# Design review: a nanobody against a Corynebacterium DUF3000 domain-containing protein

Target sequence: MEVSADLSVLLVTQEWAKSLEALPEELRARGFEPLSIFTLQVAEETSESSPLAQEYRFKSGQWPQGIPVWRLIVNGETTQPLATVASSVADCLPPAASWVGSAEIGFTEMGLGAPAVWRADSGL

Starting nanobody sequence: QLQLVESGGGLVQAGGSLRLSCTASGSYFLMGWFRQGPGKEREFVAYIKTSDGYTYYADSVKGRFTISRDNAKNTLYLQMNSLKSEDTAVYYCAAIPDDDDLTTVWGKGTRVTVSS

Folding the sequences together gives this model.
Amino acid sequence: MEVSADLSVLLVTQEWAKSLEALPEELRARGFEPLSIFTLQVAEETSESSPLAQEYRFKSGQWPQGIPVWRLIVNGETTQPLATVASSVADCLPPAASWVGSAEIGFTEMGLGAPAVWRADSGL
Amino acid sequence: QLQLVESGGGLVQAGGSLRLSCTASGSYFLMGWFRQGPGKEREFVAYIKTSDGYTYYADSVKGRFTISRDNAKNTLYLQMNSLKSEDTAVYYCAAIPDDDDLTTVWGKGTRVTVSS
């Protein structure tokens, strides 16, 4: 089944970079075959009224301060039920990450011709 | 109006098991459990997201506790296995609504005592 996961993630930049580097192998270890990965920073921080800030506070007891919001799109193939795809991708992120998102059948791209940050056949 | 009602607390011996329940009304995007031991601050235990069942656990309970939800009954569970004396606390159900101002809703708590 060809799917895309589309997540918003609250995580400090250094941990985000490490997570992206490890992500293809972490996905394969969970039975998800990645084909392409897109990401961009969508904000330098989140507001207290956002679900990401609420999740962060729920587990840490503190409001996030100066922690960026990232968009992550992962396209690939899996036999997992569609309902578990987004959380399976999120399981590849460090425990400190807070996230919201969903998955759908088919692939999603960032738009405006933006290139993937990773592809399975990486002849970039 | 009844929002969150916990049950299932009690006295149990170390190594034993209990299951806590939390019955809710309304729609929430995130539900979870906290606990407050004697003389301690309230601490996070576990949460579940209602959209896809994603679960997250504090390190102190990981592998021993399982959070789950029955969507049809709007009921949150905490299965607690291999209980230790340090698990003695008042356990609180908590939730963040989908459709409200995102103010955390708290239950009144259920007491768990782990002996010996």
């Amino acid at each position: 089944m060809e799917v895309s996961a589309d997540l918003s993630v609250l995580l400090v930049t250094q941990e985000w970079a490490k997570s992206l580097e490890a992500l293809p192998e972490e996905l394969r270890a969970r039975g998800f075959e990645p084909l392409s990965i897109f990401t961009l920073q969508v904000a330098e921080e989140t507001s207290e009224s956002s679900p990401l800030a609420q999740e962060y506070r729920f587990k840490s007891g503190q409001w996030p301060q100066g922690i960026p919001v990232w968009r992550l799109i992962v396209n690939g193939e899996t036999t997992q039920p569609l309902a578990t795809v987004a959380s399976s991708v999120a399981d590849c992120l460090p425990p400190a990450a807070s996230w919201v998102g969903s998955a759908e059948i088919g692939f999603t791209e960032m738009g405006l011709g933006a290139p993937a940050v990773w592809r399975a056949d990486s002849g970039l | 109006q009844l929002q969150l009602v916990e049950s299932g607390g009690g006295l149990v011996q170390a190594g034993g098991s209990l299951r806590l329940s939390c019955t809710a009304s309304g729609s929430y995007f995130l539900m979870g459990w906290f606990r407050q031991g004697p003389g301690k601050e309230r601490e996070f235990v576990a949460y579940i997201k209602t959209s896809d069942g994603y679960t997250y656990y504090a390190d102190s309970v990981k592998g021993r506790f399982t959070i789950s939800r029955d969507n049809a009954k709007n009921t949150l569970y905490l299965q607690m296995n291999s209980l230790k004396s340090e698990d003695t606390a008042v356990y609180y159900c908590a939730a963040i609504p989908d459709d409200d101002d995102l103010t955390t809703v708290w239950g009144k708590g259920t007491r768990v005592t782990v002996s010996s």

All structures and binding outcomes described here were computed, not measured. Residues are numbered sequentially along each chain, not by an antibody scheme.

The target site comprised a helical stretch bearing P51, Q54, E55, F58 and K59, another bearing S87, A90 and D91, strand residues W99 and V100, and loop residues S49, S50 and P95. Each mutant was built on the best design so far, called the baseline, and compared with it.

## K49V + Y56W

Binder K49 formed a salt bridge with target E55, lay against target W99 and hydrogen-bonded to its backbone. Binder Y56 touched target K59 and P95, hydrogen-bonding to the proline's backbone. By the model's reckoning, the mutant was a weaker binder than the baseline. It could not be placed reliably on the target. Valine lacks lysine's charge and reach, and tryptophan lacks tyrosine's hydroxyl, so either could have cost polar contacts.

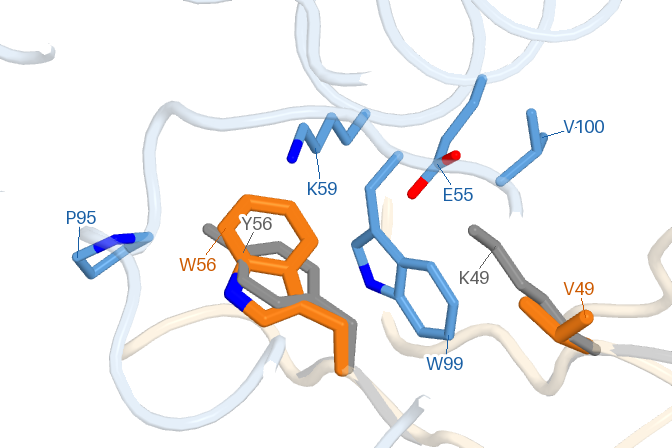
K49V + Y56W overlaid on the baseline pose, with old side chains gray, new ones orange, and target E55, K59, P95 and W99 blue. Dashes in these pictures mark polar contacts in a single prediction; the text counts only contacts that most of the models share.

## K49N + Y56E

The same binder residues were replaced, again involving contacts with target E55, W99, K59 and P95. If these replacements were made, binding would probably be compromised. The pose was uncertain. Neutral asparagine could not keep the salt bridge, and glutamate offered no ring to cover the proline, either of which may have mattered.

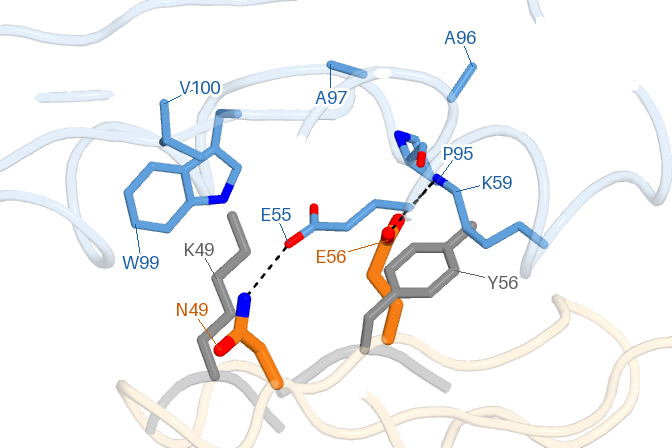
K49N + Y56E beside target E55, K59, P95 and W99.

## Y56H + L102V

Binder Y56 rested on target K59 and P95, and binder L102 on target S49, S50 and Q54. The mutant was predicted to underperform the baseline. No dependable pose emerged, but both new side chains were shorter and may have fallen short of their partners.

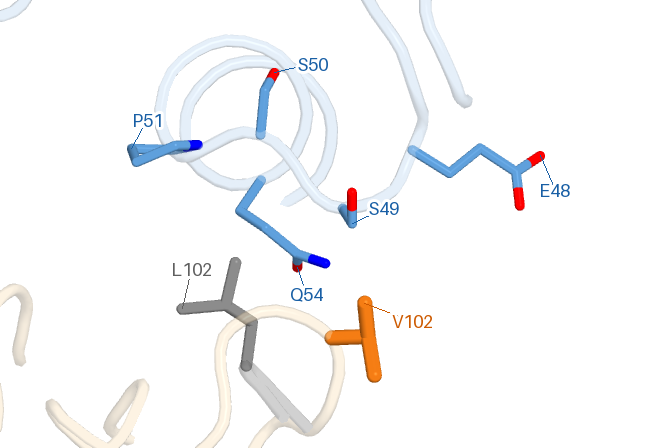
L102V overlaid on the baseline pose near target S49, S50 and Q54.

## Y54Q + I96Q

Binder Y54 lay against target S87 and W99, and binder I96 against target Q54 and F58. For this mutant, the predicted strength of binding shrank. Its contacts were unresolved. A polar amide at binder position 96 plausibly suited the target's phenyl ring less well than isoleucine.

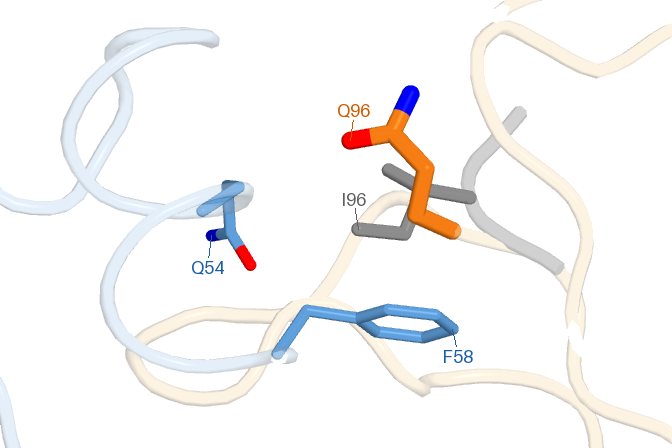
I96Q overlaid on the baseline pose near target Q54 and F58.

## G32L + Y54R

Binder G32 grazed target F58, while binder Y54 contacted target S87 and W99. The model rated the mutant a weaker binder than the baseline and gave it no settled position. Leucine may have crowded the phenylalanine, or long, charged arginine may have fitted poorly beside the helix.

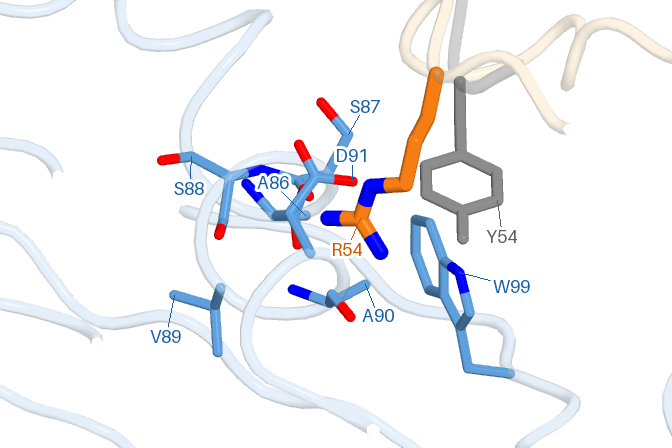
Y54R overlaid on the baseline pose near target S87, A90, D91 and W99.

## K49V + T104W

Binder K49 linked target E55 and W99, and binder T104 lightly brushed target Q54 and F58. With these replacements, binding would probably be impaired. The pose was unreliable. Loss of the salt bridge was again a candidate cause, although tryptophan's bulk could also have interfered.

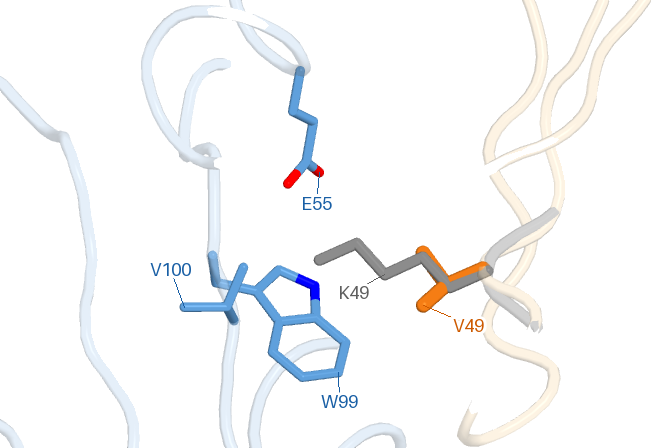
K49V overlaid on the baseline pose near target E55, W99 and V100.

## Y47N + Y56W

Binder Y47 hydrogen-bonded to target E55 and lay across it, F58 and K59. Binder Y56 met target K59 and P95. The mutant was expected to underperform the baseline. Its placement was doubtful, but asparagine was probably too small to supply both the ring packing and the hydrogen bond, and tryptophan may have added to the cost.

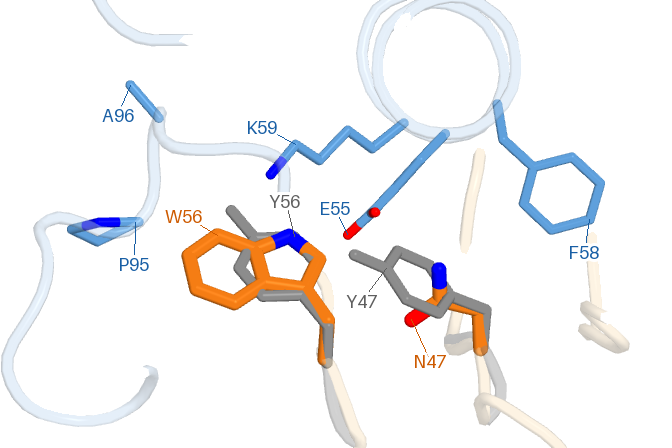
Y47N + Y56W overlaid on the baseline pose near target E55, F58, K59 and P95.

## K49M + D52Y

Binder K49 engaged target E55 and W99, while binder D52 skimmed target A83, A86, S87 and W99. The computed strength of binding fell, and no clear pose was found. Methionine keeps much of lysine's length without its charge, hinting that the amino group mattered, though the added tyrosine could equally have been responsible.

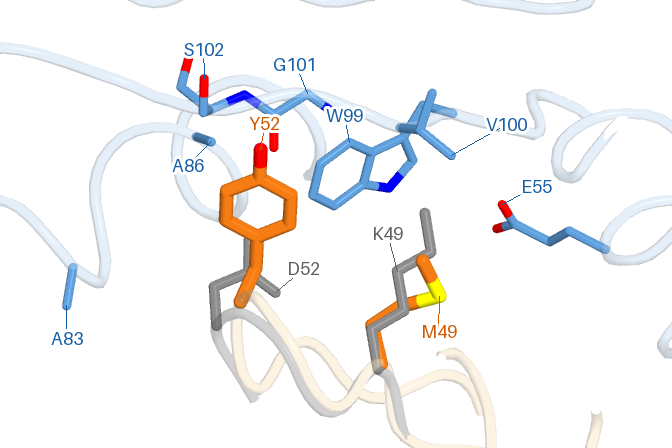
K49M + D52Y overlaid on the baseline pose near target E55, A83, A86 and W99.

## S51A + D52S

Binder S51 had no consistent target contact, and binder D52 only marginal ones with target A83, A86, S87 and W99. By the model's reckoning, this mutant was a stronger binder, and it became the baseline.

Binder A51 stayed off the target, S52 grazed target W99, and binder Y54 gained contact with target A90. Removing a carboxylate beside a largely nonpolar patch may have let the loop settle, but neither replacement was tested alone.

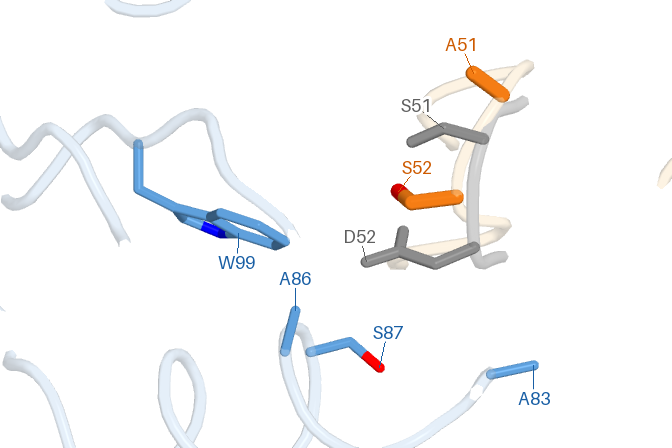
S51A + D52S beside target A83, A86, S87 and W99.

## I96T + L102G

Binder I96 sat against target Q54 and F58, and binder L102 against target S49 and Q54. If both were replaced this way, binding would probably be compromised. The new contacts could not be established. Both replacements removed hydrocarbon surface, which likely loosened packing around target Q54.

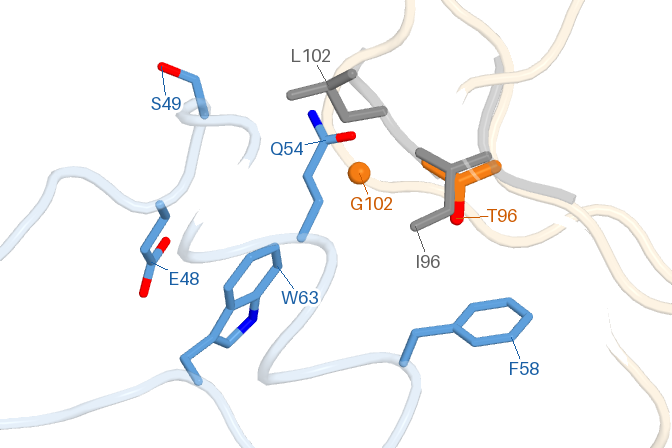
I96T + L102G beside target S49, Q54 and F58.

## G32V + I96K

Binder G32 just reached target F58, and binder I96 covered target Q54 and F58. The mutant was predicted to underperform the baseline by a wide margin. It had no trustworthy pose. Lysine may have buried an unpaired charge against the ring, while valine may have needed room that glycine did not.

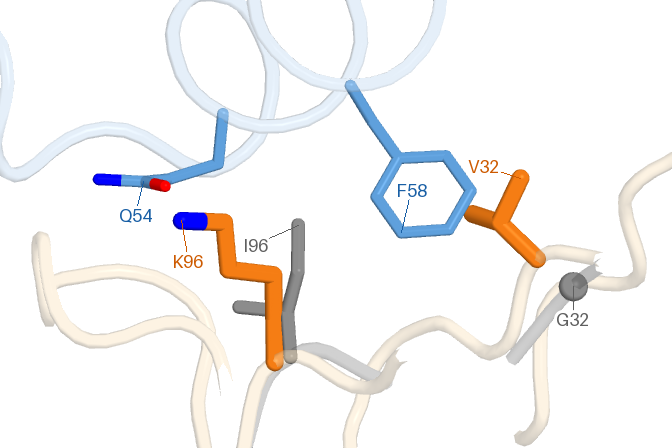
G32V + I96K overlaid on the baseline pose near target Q54 and F58.

## I96T + L102Q

Binder I96 and L102 shared target Q54 and also touched target F58 and S49, respectively. The modelled strength of binding shrank, and the pose remained uncertain. Glutamine preserved bulk at binder position 102, but both replacements added polarity where hydrophobic packing seemed preferable.

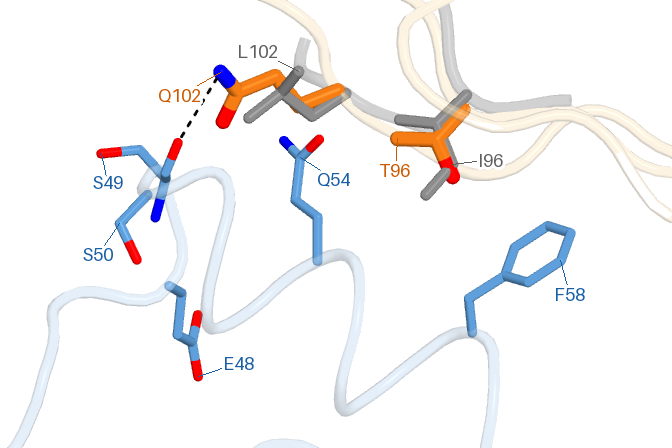
I96T + L102Q beside target S49, Q54 and F58.

## Y54V + Y56F

Binder Y54 touched target S87, A90 and W99. Binder Y56 met target K59 and P95, hydrogen-bonding to the latter's backbone. The model judged the mutant a far weaker binder than the baseline and could not place it reliably. Phenylalanine lacks the hydroxyl for that bond, and valine offers neither a broad ring nor a polar group, so both may have contributed.

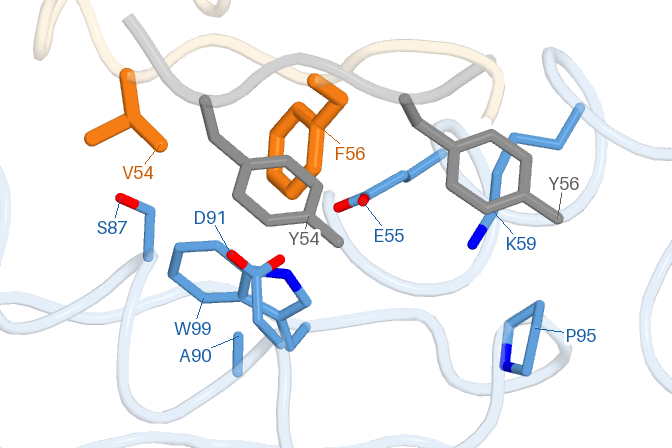
Y54V + Y56F beside target K59, S87, A90, P95 and W99.

## K49Y + A94F

Binder K49 paired with target E55 and the W99 backbone, while binder A94 abutted target F58. With these replacements, binding would probably be severely compromised. No firm pose emerged. The lost charge pair may have been compounded by forcing a ring into an alanine-sized space.

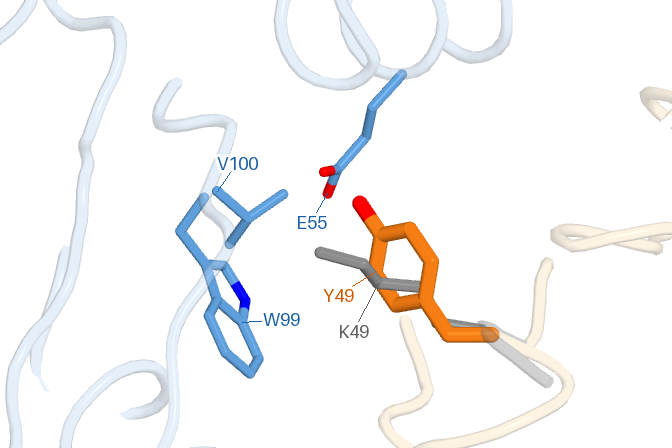
K49Y overlaid on the baseline pose near target E55, W99 and V100.

## T50W + D100E

Neither binder T50 nor binder D100 contacted the target consistently. The mutant was predicted to outbind the baseline, and both replacements were carried forward.

The new side chains also lacked lasting target contacts. Elsewhere, binder F29 gained packing against target V100 and binder K49 against target W99, while binder L102 lost target S49. An indirect effect on loop shape was possible, but the contacts did not clearly explain the result.

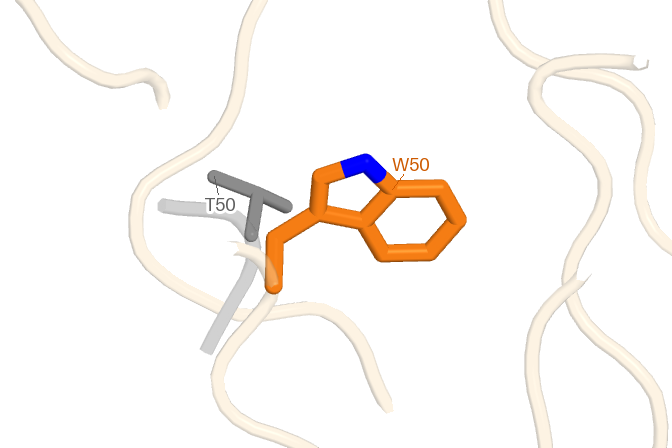
T50W, with no target residue close enough to be drawn.

## K49G + Y54R

Binder K49 held target E55 and W99, and binder Y54 now lay along target S87, A90, D91 and W99. The predicted strength of binding dropped sharply, leaving the pose unresolved. Glycine removed the lysine side chain entirely, and any attraction between arginine and target D91 apparently failed to compensate.

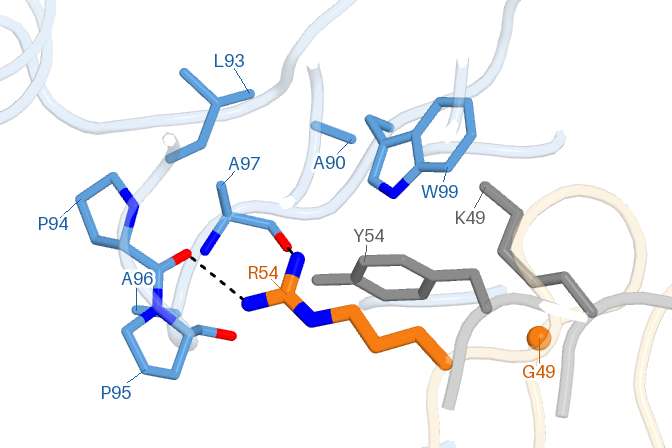
K49G + Y54R beside target A90, P95 and W99.

## S52V + Y54N

Binder S52 brushed target S87 and W99, while binder Y54 rested on target S87, A90, D91 and W99. By the model's reckoning, the mutant was a stronger binder, and it became the baseline.

Binder V52 packed against target W99. Binder N54 hydrogen-bonded to target D91 and to the side chain and backbone of target S87. Hydrogen bonds also appeared from binder Y47 to target K59 and from binder Y56 to target W99, while binder F44 lost packing with target F58, as did binder Y56 with target K59. The pair plausibly divided the work, with valine covering the indole and the compact amide satisfying the helix's polar groups.

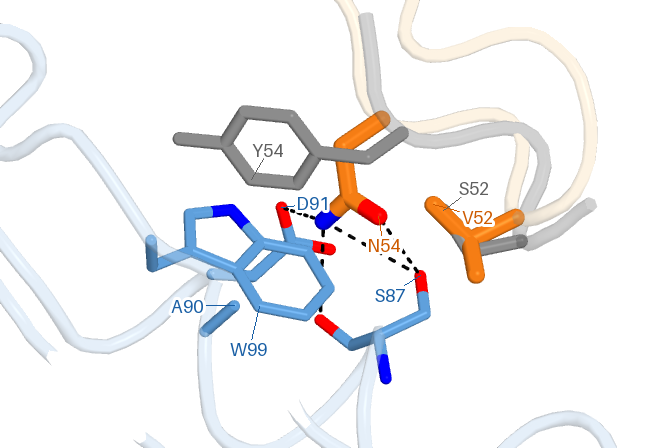
S52V + Y54N beside target S87, A90, D91 and W99.

## N54Y + T104N

Binder N54 hydrogen-bonded to target S87 and D91, and binder T104 now pressed against target F58. If these replacements were made, binding would probably be greatly compromised.

The restored tyrosine lay on target S87, A90 and W99 without those hydrogen bonds, and binder N104 only skimmed target Q54, R57 and F58. Binder Y47 and Y56 lost their recently gained hydrogen bonds and F29 lost target E55, although the earlier packing of binder F44 and Y56 returned. This suggested that N54 supported the wider polar network, but looser contact at position 104 may have shared the blame.

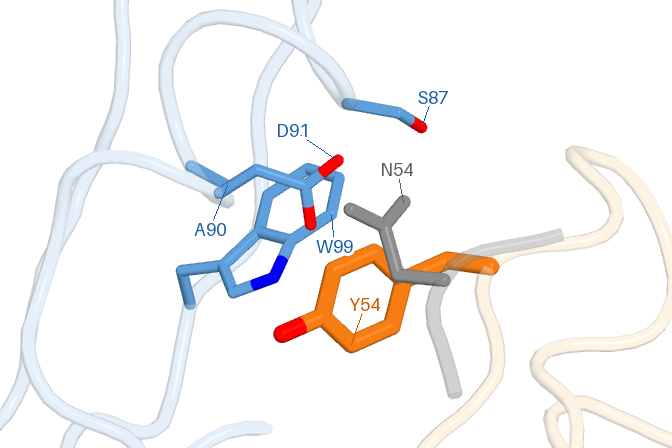
N54Y beside target S87, A90, D91 and W99.

## T50W + S51A + D52V + Y54N + D100E

The best design carried these replacements, with position 52 passing through serine to valine. It was predicted to bind far better than the starting nanobody, and its interface was modelled with confidence.

Final sequence: QLQLVESGGGLVQAGGSLRLSCTASGSYFLMGWFRQGPGKEREFVAYIKWAVGNTYYADSVKGRFTISRDNAKNTLYLQMNSLKSEDTAVYYCAAIPDDEDLTTVWGKGTRVTVSS

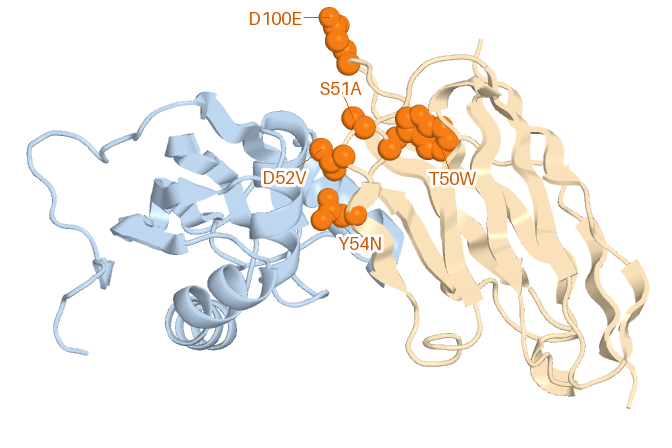
The final complex, with the target pale blue, the binder pale orange and side chains that differ from the start as orange spheres.

## What the predictions favored

The predictions favored hydrophobic cover around target F58, supplied by binder L30, F34, Y47, A94, I96 and T104, with binder F29 and L102 extending onto target P51. The polar side of the interface suited a lysine at binder position 49, bridging target E55 and the W99 backbone, and hydrogen-bonding tyrosines at 47 and 56. A small hydrophobic residue at binder position 52, against target W99, was favored together with a short amide at 54, facing target S87 and D91.

Every mutant that replaced binder K49, Y56, I96 or L102 was predicted to bind less well, as were those that shortened Y47, enlarged G32 or A94, or put tryptophan or asparagine at 104. Glutamine, arginine and valine at binder position 54 appeared only in disfavored mutants. All replacements came in pairs, so these preferences remained inferences. On that evidence, the changes to avoid were removing the salt bridge, dropping the hydroxyls of Y47 and Y56, and bringing charge, polarity or extra bulk against target F58.